The target is a STAS domain-containing protein from Pseudomonadota, possibly a single domain of it: MTGNRPSRDAEAIAISDALTFDTVARMLAASESWFRPDAGPLTIDLAGATRVDSAGVALLLEWQERAERAGRKLNFVRAAEQVHQIVQVSGLGKALDLR

The starting design is a 94-residue minibinder: SSEEEREEIIEKARELKRDAEREGNPALADILEDLIDVFERSEFSEDEVEAAGLALRLLRRIYEEIKLGNDAKAEEFIELADEFLERAARRERR

The two are predicted to dock like this:
Amino acid sequence: MTGNRPSRDAEAIAISDALTFDTVARMLAASESWFRPDAGPLTIDLAGATRVDSAGVALLLEWQERAERAGRKLNFVRAAEQVHQIVQVSGLGKALDLR
Amino acid sequence: SSEEEREEIIEKARELKRDAEREGNPALADILEDLIDVFERSEFSEDEVEAAGLALRLLRRIYEEIKLGNDAKAEEFIELADEFLERAARRERR
């Protein structure tokens, strides 16, 4: 059935900063409150991520793991082509739900 | 504490290096040794320790793909480790 979708509050968090070696620690610290265990699915919107390198992809993987520990489905939307390419080359498509 | 986190990161990097040696991946073991050496010798901020920990988690995931026979992942492993080493080198004052 289709009732598993989030209702009015598909939680979405917009990223508005680079996802690089220089920023990932700050972004991870900011994300500590995102993964509450009794909430529905979570969406991270990457349209505003101005640059992404491999450390940034590592942060996405960490976020996926935190969502999984919280029992929440996490998907990433509007990722730049570079993110898709790194994920595909790295074999992380099974771990990251990029849409 | 950051000292405990740093020691955990170093130990996990050593585990990965031992796996690479056992599996016959000397290029990966060598770059992991360089990474470990930088991490042991450098004064890292709390933010840098956190970033290094994230990079190591990705390296571990990529390494698992290499163990499944995807040789292309070795290049990605090396590129990620090199990004960290280059950042550590630029941070040094001489």

The site on the target combines hydrophobic residues (F21, V24, L28, A58, L61, V89, L92) with serines (S54, S90) and acidic residues (D22, D53, E62, E65). The binder meets it mainly through helices 3 and 4. Each round makes substitutions in the current lead, the best design so far, and is judged against it. All structures and binding effects here are computed, and none is measured.

Q: In round 1, how is predicted binding affected by L58R?

A: Negatively. Binder L58, in helix 3, rests against target S54, A58 and L92, while the arginine variant cannot be placed reliably. A long, charged side chain probably suits this largely nonpolar patch poorly.

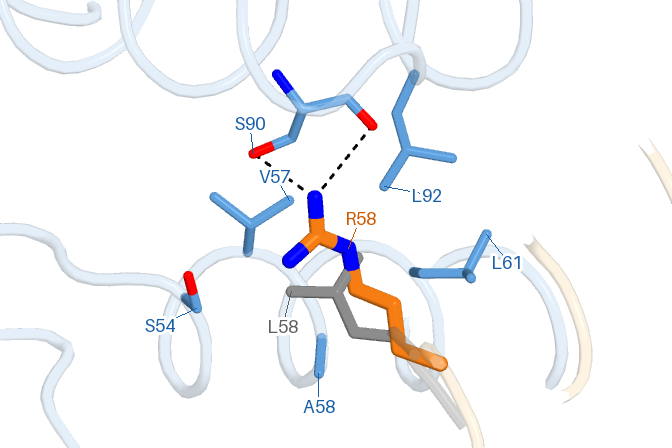
L58R is shown with the old side chain in gray, the new one in orange, and target residues including S54, A58 and L92 in blue. Here and below, any dashes link polar atoms that lie close in one sampled model; the text follows the consensus of the predictions, so the two can differ.

Q: In round 2, do E50R, L68K and R87K compromise predicted recognition of the target?

A: No, it is essentially unaffected, and the current lead stays. In helix 4, binder K87 preserves arginine's contact with target F21 and salt bridge to D22. In helix 3, position 50 keeps target L28 but lets go of A25, and position 68 remains off the interface.

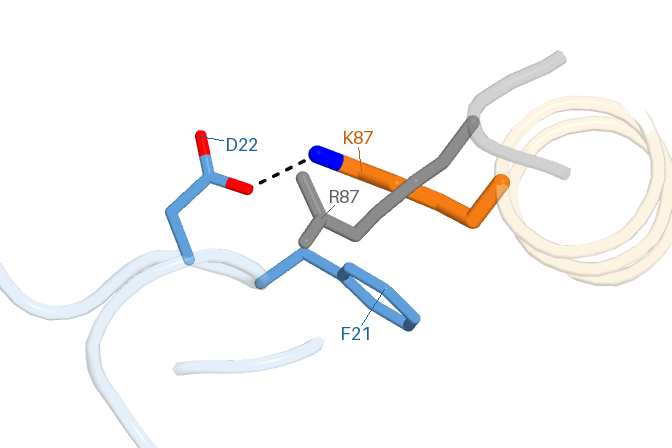
R87K is shown beside target F21 and D22.

Q: Is the round 3 variant, with L54I, R57K and E65L, expected to lose or gain affinity?

A: Neither, so these helix 3 substitutions are dropped. The binder shifts, and I54 holds only target L28, where leucine also reaches V24, L59 and E62. Binder K57 merely grazes target E62, arginine's salt-bridge partner, and position 65 exchanges target G91 for faint contact with L92 and A95. The thinner contacts do not explain the even result.

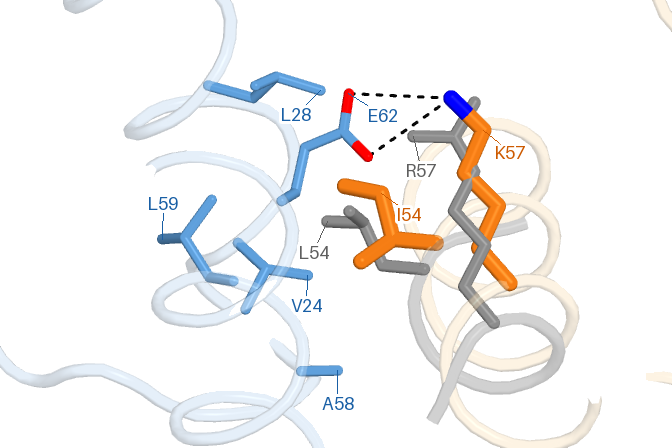
L54I and R57K are shown with target V24, L28, L59 and E62.

Q: In round 4, how do A51V, L58Y and R61M affect modelled binding?

A: Very negatively, leaving no dependable pose. In the current lead, binder A51 touches target F21, L58 lies against target A58, and R61 forms a salt bridge with target E65. Tyrosine may crowd the interface, but no single substitution can be blamed.

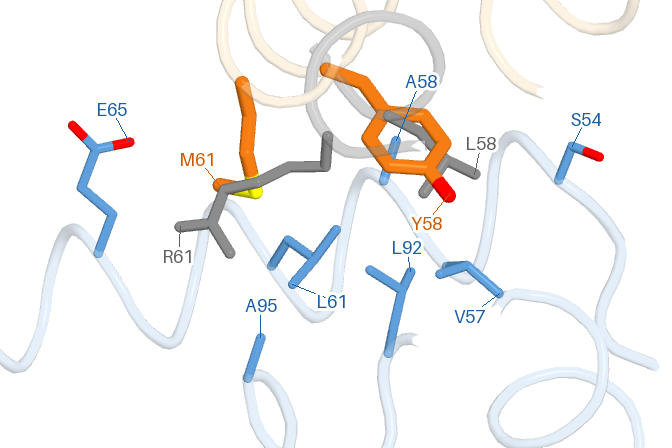
L58Y and R61M are shown near target A58, L61, E65 and L92.

Q: In round 5, are D47F, E50F and R57T predicted to compromise recognition?

A: Yes, and the binder's placement becomes uncertain. Binder D47 and E50 normally sit against target A25, where phenylalanines may be too bulky. Threonine also cannot replace R57's salt bridge to target E62.

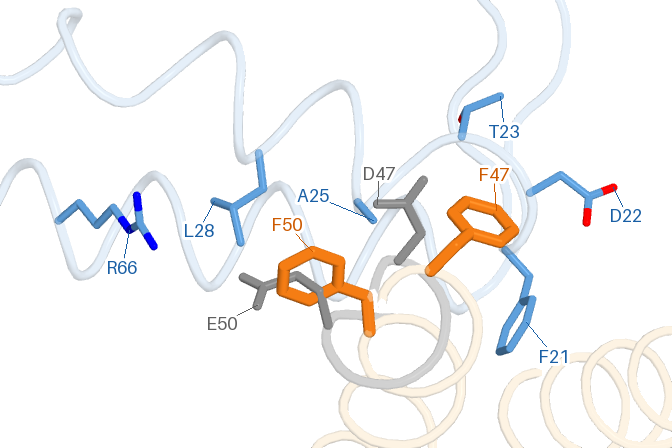
E50F and D47F are laid onto the earlier design's pose, near target F21, A25 and L28.

Q: Does the round 6 variant, with R57K, I62T and R87N, lose or gain computed affinity?

A: It gains, and becomes the current lead. Binder K57 pairs with target E65 as well as E62, and T62 in helix 3 settles against target S90, which isoleucine only brushes. Binder N87 keeps target F21 but gives up the D22 salt bridge, while binder R91 comes to touch F21. Better charge pairing and a polar neighbour for serine may both help.

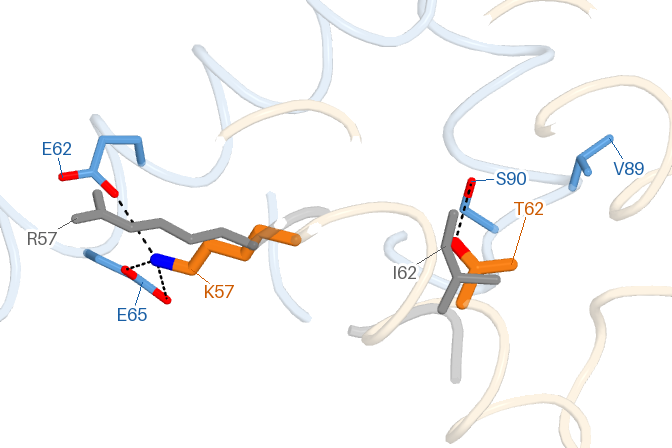
R57K and I62T are shown with target E62, E65, V89 and S90.

Q: In round 7, what does L54V do to predicted binding?

A: It weakens it greatly, and no reliable pose emerges. Binder L54 nestles among target V24, L28 and E62, and valine is probably too short to fill that space.

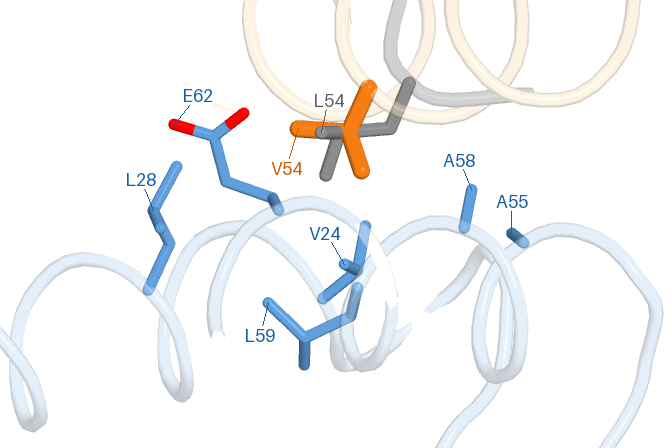
L54V is shown among target V24, L28, L59 and E62.

Q: In round 8, do E50Y, K57H and A72V compromise modelled recognition?

A: Yes, severely, and the variant cannot be positioned with confidence. Mostly uncharged histidine is unlikely to sustain lysine's salt bridges to target E62 and E65. Replacing binder E50, beside target A25 and L28, could also matter, whereas binder loop residue A72 has no stable contact to lose.

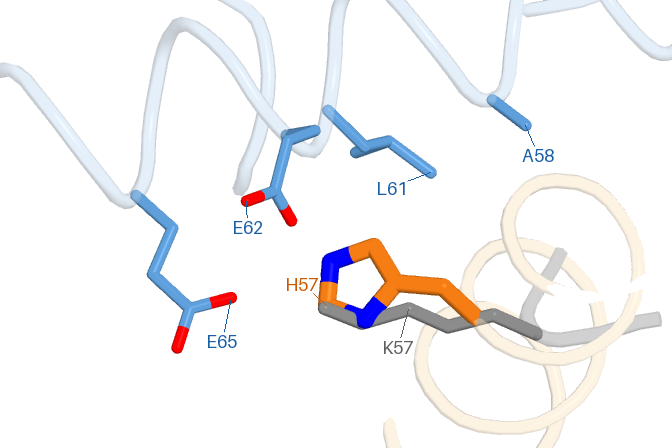
K57H is shown near target E62 and E65.

Q: In round 9, do A51Y, A55K and A88L bring a predicted loss or gain of affinity?

A: A loss. Binder Y51 extends beyond target F21 to V24 and A55, binder K55 hydrogen-bonds to target S54, and L88 makes no lasting contact. However, binder T62 leaves target S90, and binder R91 loses a salt bridge to target D22. The larger helix 3 side chains may disturb the fit elsewhere.

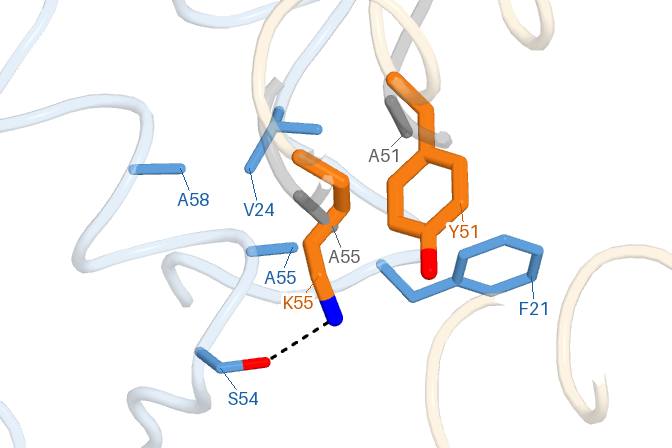
A51Y and A55K are shown with target F21, V24, S54 and A55.

Q: In round 10, how is computed binding affected by L54N?

A: Very negatively, with no trustworthy pose. Asparagine is near leucine in size, but its polar amide is probably a poor partner for target V24 and L28.

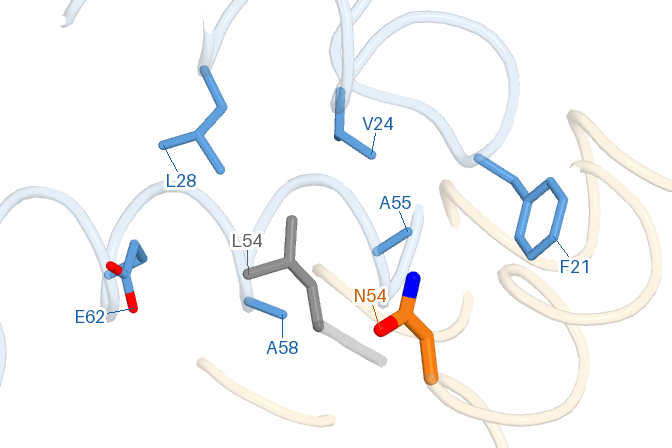
L54N is laid onto the earlier design's pose, near target V24, L28 and E62.

Q: In round 11, is T62K expected to compromise recognition?

A: No, it stays about the same, and T62 is retained. Lysine still touches target S90 and hydrogen-bonds to its backbone. The binder shifts, bringing its D34 against target F21 but drawing L58 away from target S54 and L92, so gains and losses may cancel.

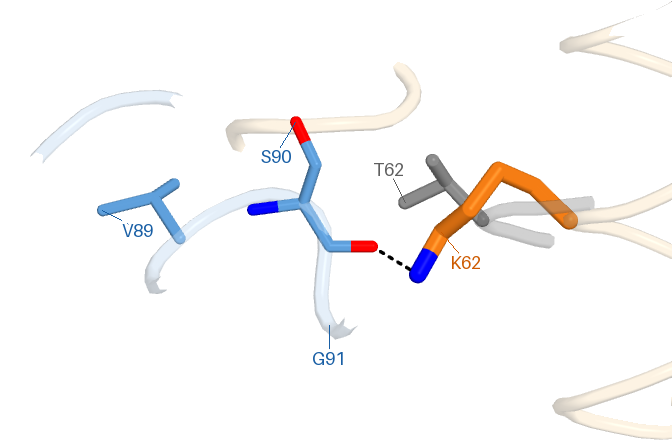
T62K is shown beside target V89, S90 and G91.

Q: Does the round 12 variant, A88L, lose or gain predicted affinity?

A: It gains greatly, and becomes the current lead. In helix 4, binder A88 has no regular partner, whereas leucine reaches target F21, plausibly burying more of the ring. Binder L80 also picks up target V89, though L58 loses target L92. The same leucine misses F21 in round 9, suggesting that its companions there mask the benefit.

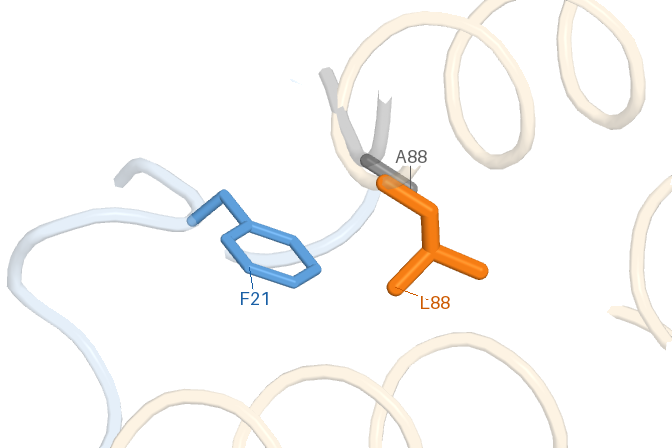
A88L is shown with target F21.

Q: In round 13, how do E50A, E65L and L88R affect modelled binding?

A: Very negatively. The pose moves, binder R88 loses target F21, and A50 loses target L28 and only skims A25. Binder position 65 trades target G91 for L92. Removing the leucine from F21 is a likely contributor, though it is not isolated here.

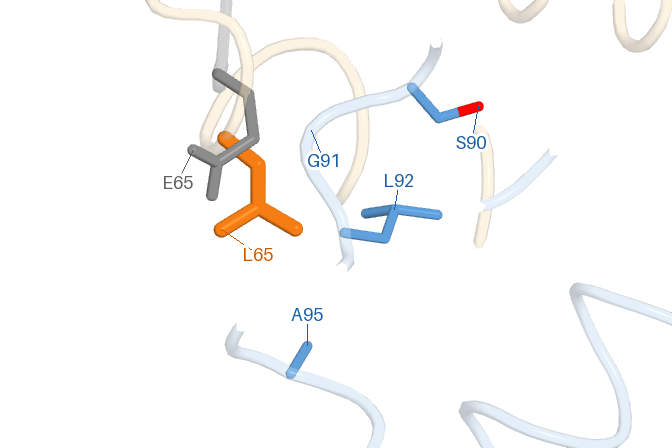
Binder E65L is shown near target G91, L92 and A95.

Q: In round 14, does L58H compromise predicted recognition?

A: Yes. Histidine keeps leucine's contacts with target S54 and A58 and adds hydrogen bonds to S54 and S90. But binder E83 and T62 lose their own hydrogen bonds to those serines, so histidine seems to displace existing partners while giving up hydrophobic character.

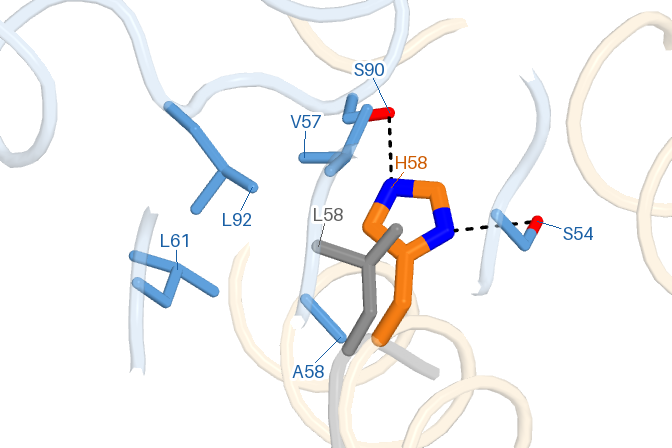
L58H is shown among target S54, V57, A58 and S90.

Q: In round 15, is E76G expected to lower or raise affinity?

A: To raise it, and the substitution joins the current lead. Binder E76 in helix 4 leans on target V89, which glycine hardly reaches. Binder L58 regains target L92, L80 exchanges target I86 for S90, and T62 loses its hydrogen bond to target S90. Removing a charge beside valine may help, but the contacts give no clear explanation.

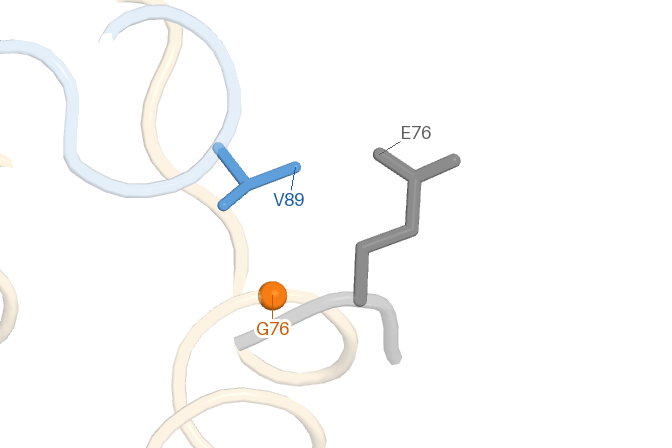
E76G is shown beside target V89.

Q: In round 16, how is predicted binding affected by K57F, E83D and L88R?

A: Very negatively, and the pose becomes unreliable. Phenylalanine cannot form salt bridges with target E62 and E65, aspartate may fall short of glutamate's hydrogen bonds to target S54, and arginine replaces a nonpolar partner of target F21. Any of these could contribute.

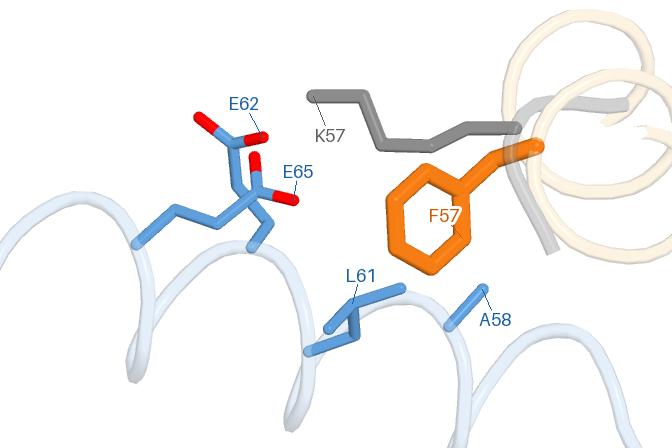
K57F is laid onto the earlier design's pose, near target E62 and E65.

Q: In round 17, do E43T, L58M and R61M compromise computed recognition?

A: No, it improves, and all three are carried forward. Binder M58 keeps target A58 and trades S54 and L92 for V57 and L61. Binder M61 covers target L61 and L92 as arginine does, without the charge, while loop position 43 stays out of contact. Flexible, nonpolar methionines plausibly suit this patch, although their separate effects are unknown.

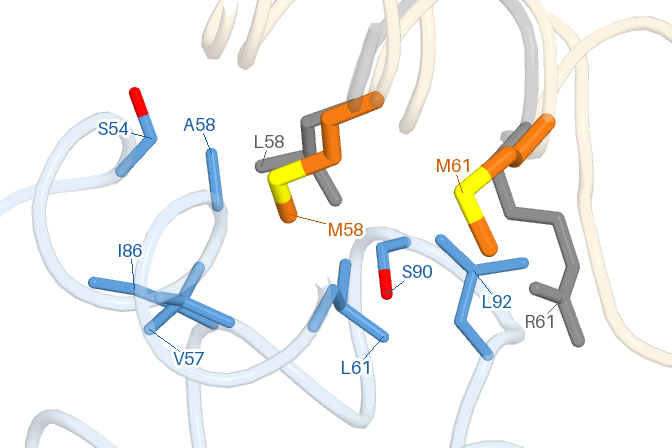
L58M and R61M are shown with target V57, A58, L61 and L92.

Q: Does the round 18 variant, with D47F, M58N and D71S, lose or gain predicted affinity?

A: It loses heavily. Binder N58 abandons methionine's nonpolar partners for hydrogen bonds to target S54 and S90, and loop position 71 loses a faint contact with target G91. As the binder shifts, F47 moves from target A25 to V24, L28 and L59, apparently competing with binder L54, which loses V24.

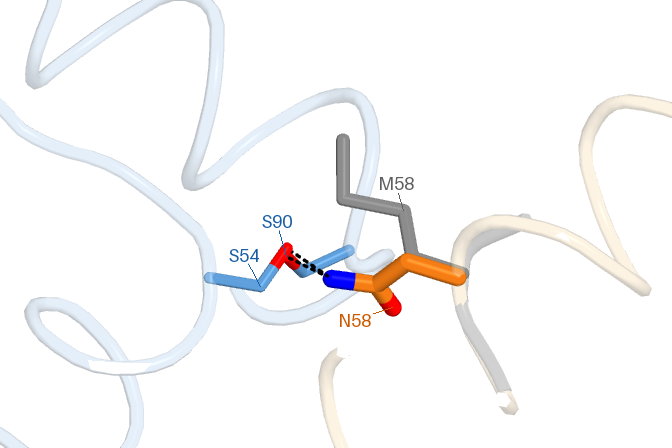
M58N is shown near target S54 and S90, with the old binder laid onto the new pose.

The best design comes from round 17 and is predicted to bind far better than the start. It carries E43T, R57K, L58M, R61M, I62T, E76G, R87N and A88L: SSEEEREEIIEKARELKRDAEREGNPALADILEDLIDVFERSTFSEDEVEAAGLALKMLRMTYEEIKLGNDAKAEGFIELADEFLENLARRERR

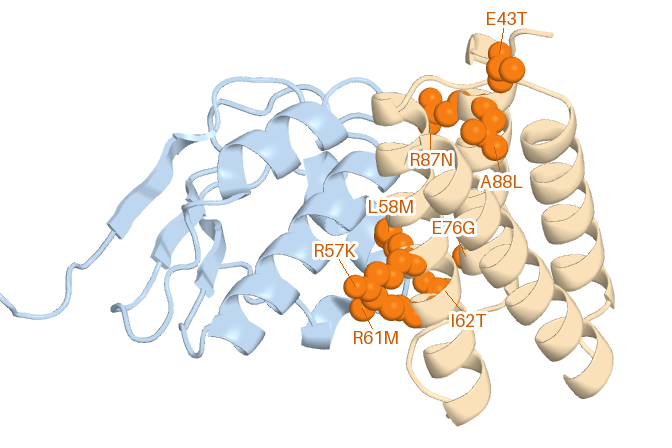
The final complex is shown with the target in pale blue, the binder in pale orange and side chains that differ from the start as orange spheres.

The predictions favor a hydrophobic face on binder helix 3, with leucine at 54 against target V24 and L28, and methionines at 58 and 61 against target V57, A58, L61 and L92. They also favor surrounding target F21 with binder A51, F84 and L88, the last giving the largest predicted gain from a single substitution. The preferred polar partners are binder K57 for target E62 and E65, T62 for target S90, E83 for target S54 and R91 for target D22. At binder position 76, glycine fares better than glutamate.

The predictions disfavor valine or asparagine at binder position 54, although isoleucine is tolerated in one combination, and charged or polar residues at 58. Variants that remove the positive charge at 57, put arginine at 88 or place aromatic rings at 47, 50 or 51 also fare poorly, though always alongside other substitutions.